User: The target is FliS, a flagellar secretion chaperone from Bacillales.

Target sequence: MINSPYQKYQQSSVQTATSSQLVIMLYEGAIRFTKAGIEGIKKRNYEMANNNLKKAQAIIHELIASLNHNYEISKNLVVIYEYMLHLLIQSNVKKDEALANEVLEHLSELREAWKQAAKQSVGQLQTGAGSF

Starting nanobody, numbered sequentially: QVQLVESGGGLVQAGGSLRLSCAASGSNVQFFRMGWYRQAPGKQRELVAAINVLGITEYADSVKGRFTLSRDNAKNTVYLQMNSLKPEDTAVYYCNVRKQTDYWGQGTQVTVSS

The two are predicted to dock like this:
Amino acid sequence: MINSPYQKYQQSSVQTATSSQLVIMLYEGAIRFTKAGIEGIKKRNYEMANNNLKKAQAIIHELIASLNHNYEISKNLVVIYEYMLHLLIQSNVKKDEALANEVLEHLSELREAWKQAAKQSVGQLQTGAGSF
Amino acid sequence: QVQLVESGGGLVQAGGSLRLSCAASGSNVQFFRMGWYRQAPGKQRELVAAINVLGITEYADSVKGRFTLSRDNAKNTVYLQMNSLKPEDTAVYYCNVRKQTDYWGQGTQVTVSS
């Protein structure tokens, strides 16, 4: 019988591999900027913290802007992306590295999830990621 | 901190079905990979099924087609529907959430009689 979510992923496999690579690069960029922002907080270099945390926010905004809201996966992604924006903003306002460290947890989980999606799509190249 | 409570285990005859539940408490577990592992006597703990933040599921080869993992974010709960159970499925089943470290439930016993 047809496993509906699996069949949907198969239909988008070629686009998904390319999109997954691009999304993973954006997550890695956001990780780098968030880490640099945390370093700014630790050093009390608030210009460094502000600049890097804002760059991380810009990447999250790009991820949100690229979502295709017709897909169920996009609904889940909007929720976590908006939550990460909130954490980055509050981390910068409060100079609280713990909030930014939580963003790193979410970015790392997202990056690993897209890597897993790409691996599971070997030969099929699917996840729905082509809509991002 | 995350707390995980498993339920739904029990004794069942081969060919039967069980549905395991894992209720989580703690903030936003929906954003993390959750899953079920099992450990039979004298064996290493092994992955049974997991669902990641994207809703993508992963199954051990031995359970594909028989077990279905689902997540209900409103109830902060994951479910493992286990069909066509076999004696080799007998184990303690543990719920897991992966964050920076793994959090585990206390486990629920599943026993499949031949």

All structures and binding effects discussed here come from computation rather than experiment.

The first candidate has F32L in CDR1 and L54A in CDR2. How does it fare?

Model: It scores far below the starting design, which remains the reference. Originally, binder F32 rests on target H106, and binder L54 nestles among target I73, L77, A113 and W114. The candidate has no reliable pose. Alanine probably leaves that hydrophobic pocket underfilled, though F32L may contribute.

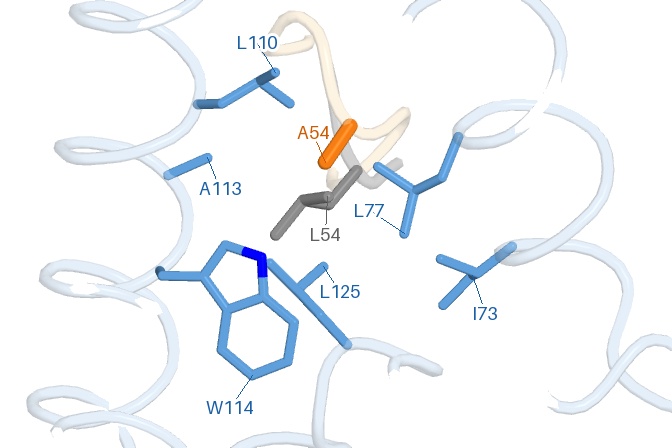
L54A beside target I73, L77, A113 and W114, with the old side chain gray, the new one orange and target residues blue. Each close-up shows one of several predicted models, with close polar atoms joined by dashes; the text counts only contacts that most of the models share.

User: What about R33L with L54N?

Model: Predicted affinity falls sharply, and the binding mode becomes uncertain. In the reference, binder R33 hydrogen-bonds to target E109 through the backbone, which leucine could in principle also do. The likelier problem is a polar amide in the greasy pocket around binder position 54.

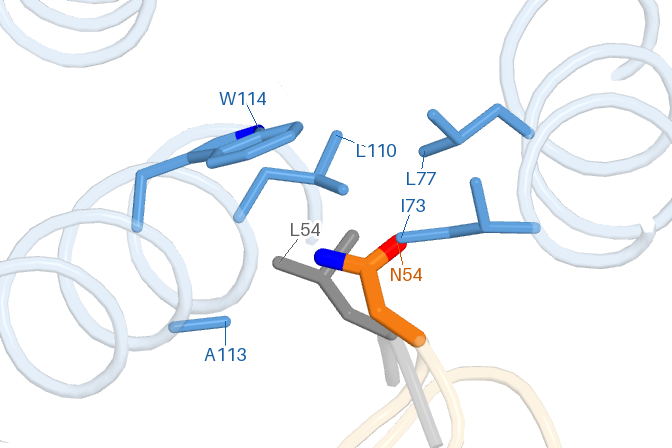
L54N overlaid on the earlier pose, near target I73, L77 and W114.

User: And N28S, R33W and E58S together?

Model: They are predicted to be deleterious. Binder position 28 loses a faint contact with target Y83, while W33 preserves the backbone bond to target E109. In CDR2, S58 only grazes target Q116 and Q120, where E58 hydrogen-bonds to Q116. That lost bond could matter, but the substitutions cannot be separated.

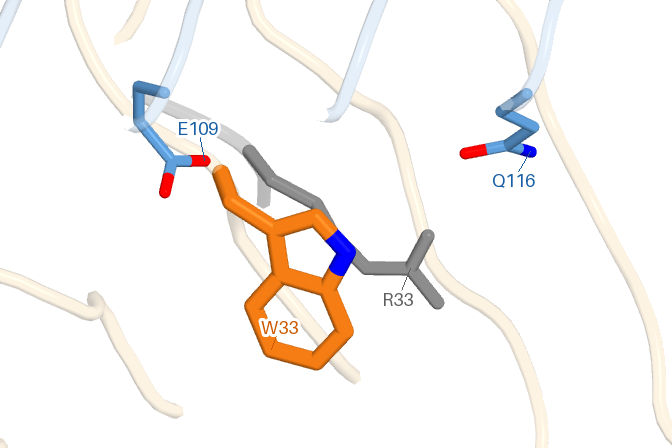
R33W with target E109 and Q116.

User: What does R33K do alone?

Model: It is predicted to be neutral, so the reference stays. Lysine keeps the positive charge and the bond to target E109, as suits an interaction made through the backbone. Binder N28 also settles against target Y83, without evident benefit.

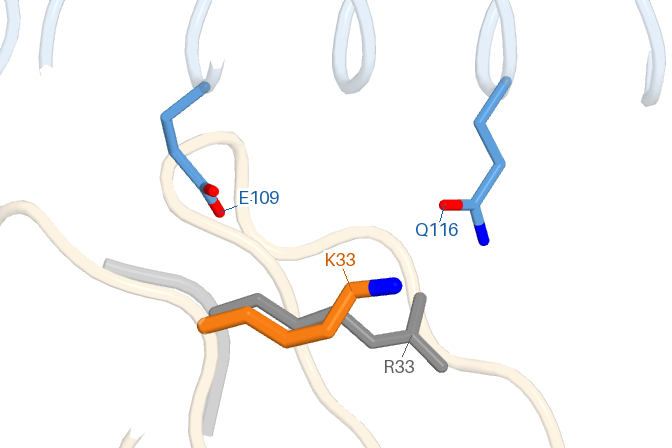
R33K with target E109 and Q116.

User: How about N28W in CDR1?

Model: Predicted affinity rises, making this the new reference. Where asparagine hardly reaches target Y83, tryptophan hydrogen-bonds to it and lies across target V79, I80, Y83 and H106. Its broad ring probably helps by covering this largely hydrophobic patch. Binder F31 gives up target Y83 and H106, while binder V53 gains a backbone bond to target E109.

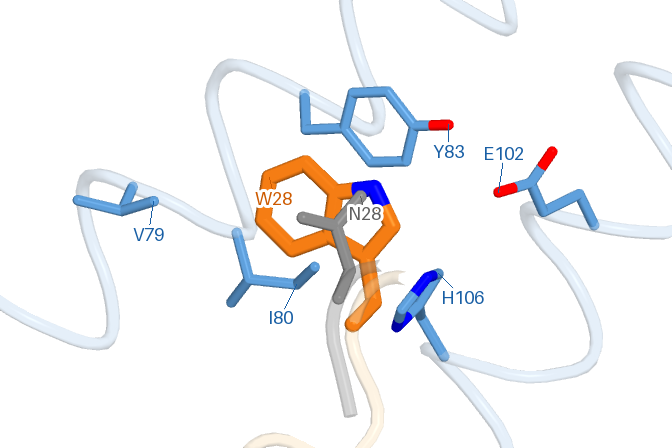
N28W near target V79, I80, Y83 and H106.

User: What happens with F32V and L54H?

Model: The pair is predicted to be severely damaging, and no dependable pose emerges. Valine is probably too short to replace binder F32 along target E105, H106 and E109. Histidine brings polar nitrogens into the pocket that binder L54 fills. Either could be responsible.

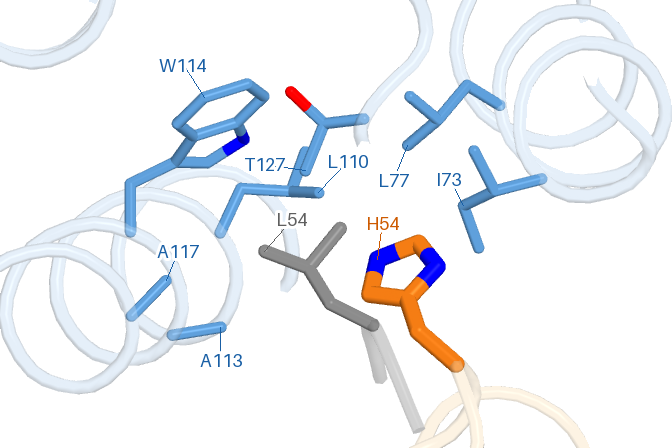
L54H superimposed on the earlier pose, near target I73, L77 and W114.

User: And L54E with K99N in CDR3?

Model: This candidate scores below the reference. It docks differently: binder E54 leaves the hydrophobic pocket for a salt bridge with target K55. Binder N99 touches target M25 and hydrogen-bonds to target E28, whereas K99 only brushes target E105. Burying a carboxylate is costly, which may explain the move.

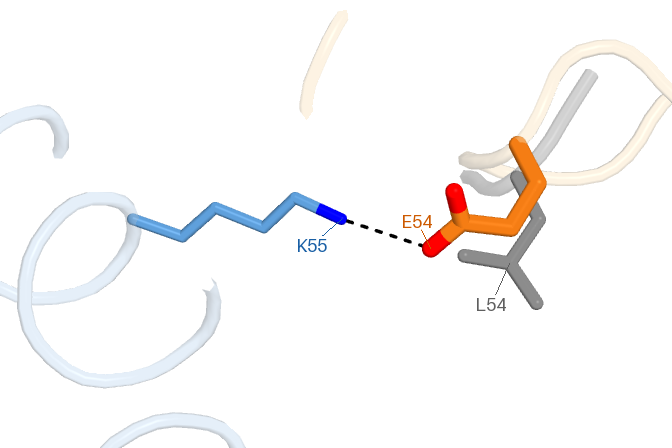
L54E and target K55, with the old binder overlaid on the new pose.

User: What about L54K and I56R, both in CDR2?

Model: This is expected to be a much weaker binder, with no settled pose. The reference uses L54 in the pocket and I56 against target Q116 and A117. Both become long, positively charged side chains, probably ill suited to these close-packed sites.

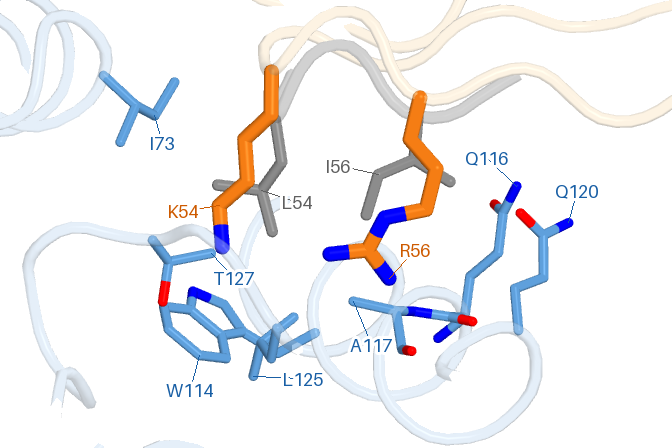
L54K and I56R placed on the earlier pose, near target I73, W114, Q116 and A117.

User: How do Q30R and I56L fare?

Model: They are predicted to be advantageous, and both carry forward in a new reference. In CDR1, Q30 has no lasting target contact, and R30 just reaches target V79. Binder L56 lies against target Q116 and A117, as isoleucine does. Such small differences do not explain the gain.

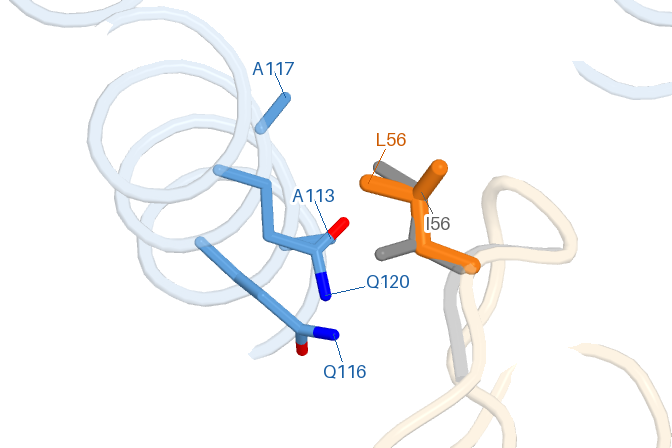
I56L beside target A113, Q116, A117 and Q120.

User: What if L54D, L56M and Q100S are combined?

Model: Predicted affinity falls steeply, and the model cannot place the nanobody reliably. In the reference, L56 meets target Q116 and A117, and Q100 in CDR3 rests on target E105. Methionine is a mild change and serine shortens the reach, but a charged aspartate facing target I73, A113 and W114 is the main suspect.

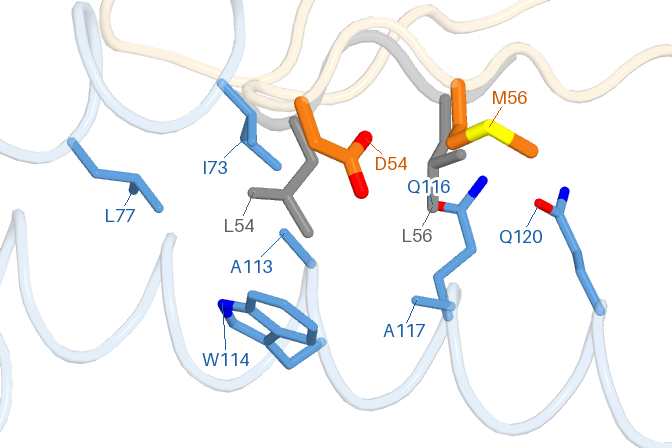
L54D and L56M on the earlier pose, near target I73, W114, Q116 and A117.

User: And W28L, R30I and T57I?

Model: The combination scores below the reference. Binder L28 retains target Y83 and H106 but loses V79 and I80, and binder I30 no longer reaches target V79. In CDR2, T57's backbone bond to target Q120 fades to a glancing contact with isoleucine. These losses may add up.

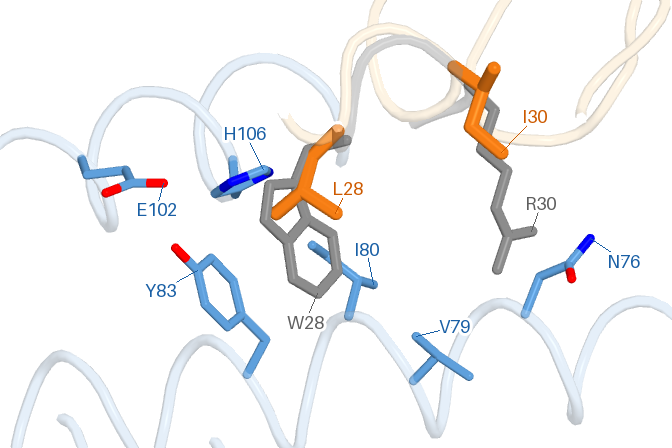
W28L and R30I near target V79, I80, Y83 and H106.

User: What about L54G with L56Q?

Model: They are predicted to be strongly deleterious, leaving no trustworthy pose. Glycine offers the hydrophobic pocket no side chain and may loosen CDR2. Glutamine also puts a polar group where binder L56 meets target Q116 and A117.

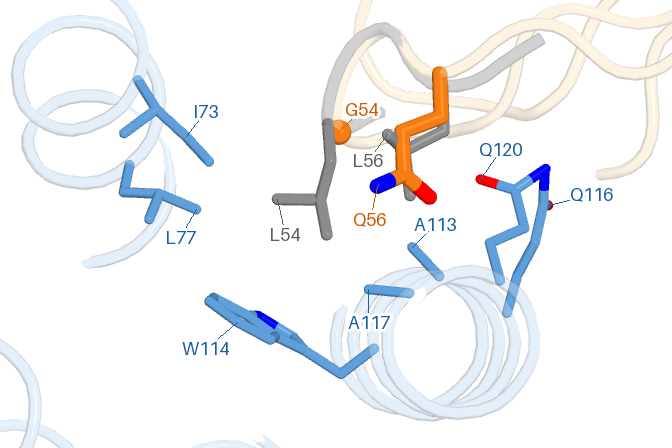
L54G and L56Q mapped onto the earlier pose, near target I73, W114, Q116 and A117.

User: How do F31P and F32I in CDR1 compare?

Model: They score far below the reference. The pose shifts, and binder P31 lacks F31's contacts with target N76, V79 and I80. Binder I32 keeps target H106 and E109 but trades E105 for I80 and L110. Binder V29 and R30 gain contacts, yet W28 loses target I80 and H106, and R33 loses its backbone bond. Proline may distort the loop, besides removing a ring.

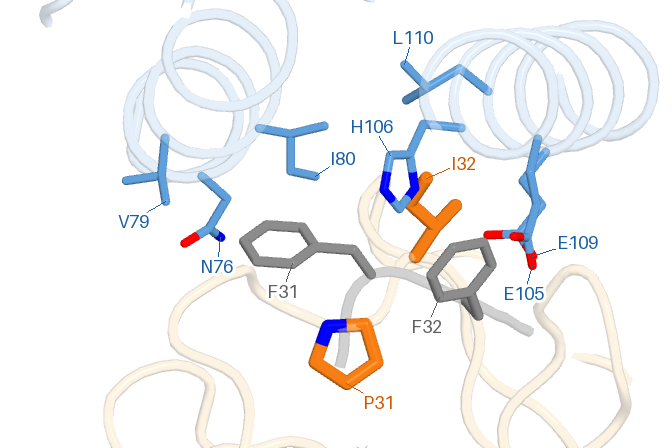
F31P and F32I near target V79, I80, H106 and E109.

User: And N52G with R98M?

Model: A much weaker binder is expected. The reference's N52, in CDR2, touches target A113 and hydrogen-bonds to target Q116, while its R98, in CDR3, forms a salt bridge with target E109. The candidate docks differently, with G52 grazing target E62 and M98 against target K55. The lost polar interactions may have helped orient the nanobody.

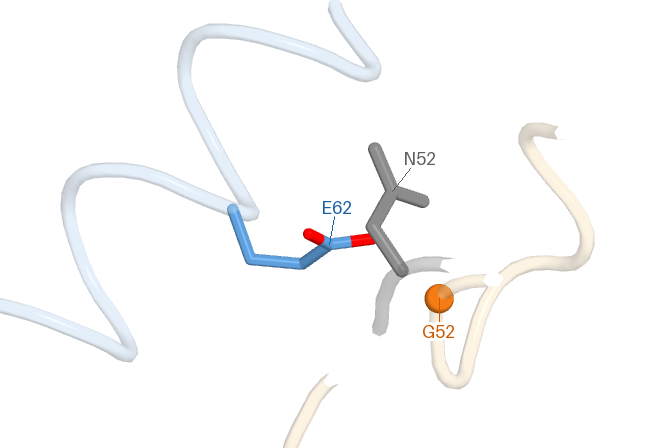
N52G and target E62, with the old binder superimposed on the new pose.

User: What do W28I, R33K and K99R do?

Model: The set is predicted to be beneficial and becomes the reference. Binder I28 gives up tryptophan's target contacts, but binder R30 now lies on target V79 and I80, and binder F31 regains Y83 while leaving N76 and V79. Binder K33 keeps the backbone bond to target E109, though V53 loses its own. Binder R99 retains lysine's salt bridge with target E105. Neighbors apparently take over tryptophan's patch, but no single substitution can be credited.

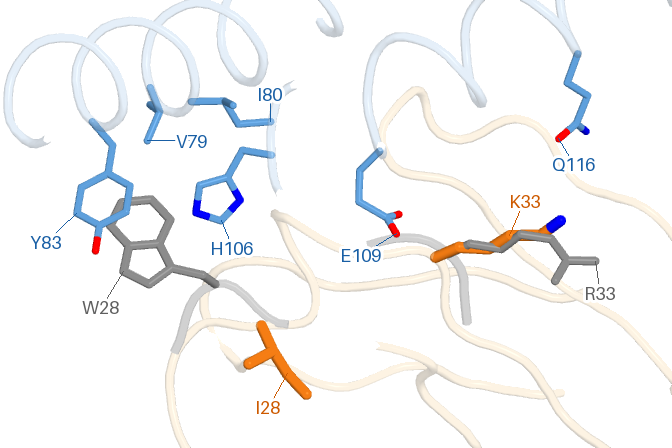
W28I and R33K near target V79, I80, Y83 and E109.

User: What about R30N and L54S?

Model: Predicted affinity falls heavily, with no convincing pose. Binder R30 hydrogen-bonds to target N76 and stretches over V79 and I80, which the shorter asparagine may not manage. Serine is small and polar, probably a poor replacement for binder L54 in the pocket.

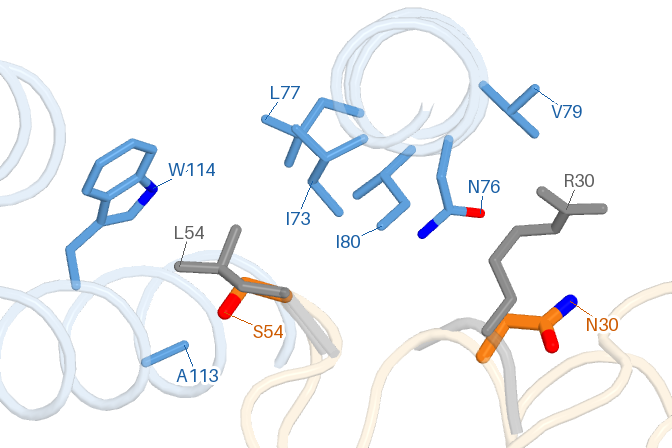
R30N and L54S overlaid on the earlier pose, near target I73, N76, I80 and W114.

User: And F32Y?

Model: It is predicted to be tolerated, scoring about level with the reference, which stays. The ring still lies on target H106 and E109, and both binder Y32 and Q100 now hydrogen-bond to target E105. Surface hydrogen bonds compete with water, which may explain why they add little.

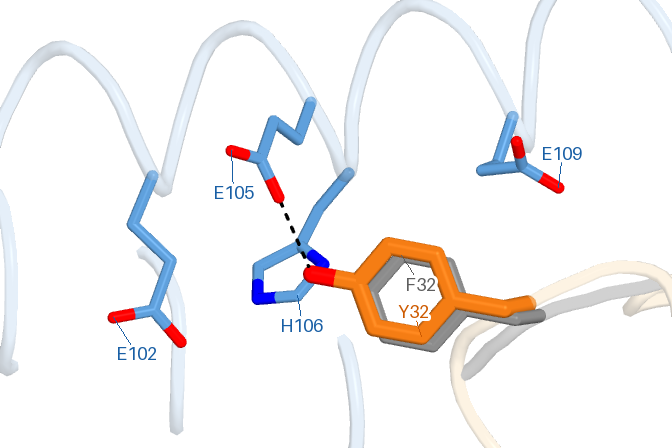
F32Y near target E105, H106 and E109.

User: Which design is best overall, and what does this target want?

Model: The best carries N28I, Q30R, R33K, I56L and K99R. It scores far above the start and has a confidently predicted interface.

Final sequence: QVQLVESGGGLVQAGGSLRLSCAASGSIVRFFKMGWYRQAPGKQRELVAAINVLGLTEYADSVKGRFTLSRDNAKNTVYLQMNSLKPEDTAVYYCNVRRQTDYWGQGTQVTVSS

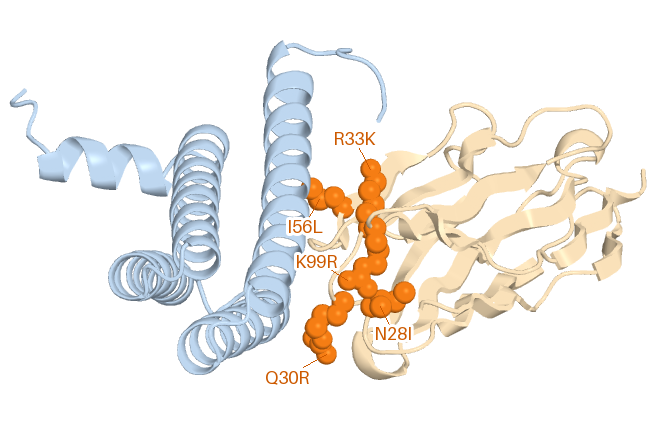
The final complex, with the target pale blue, the binder pale orange and side chains that differ from the start as orange spheres.

The predictions favor leucine at binder position 54, in the helical pocket of target I73, L77, A113 and W114. Every small, polar or charged replacement fares worse, although each comes with other substitutions. Nearby, they favor binder V53 on target L110, L56 on Q116 and A117, and N52 hydrogen-bonded to Q116.

In CDR1, they favor covering target V79, I80, Y83 and H106, either with binder W28 or with R30 and F31. They also favor an aromatic ring at binder position 32, along target E105, H106 and E109. Binder position 33 bonds through its backbone and accepts arginine or lysine. Positive charge in CDR3 complements the target's glutamates, with R99 pairing with E105 in the final design.

Besides replacing binder L54, the changes to avoid are proline at 31, aliphatic side chains at 32, and removing N52 and R98 together, bearing in mind that these are only assessed in combinations.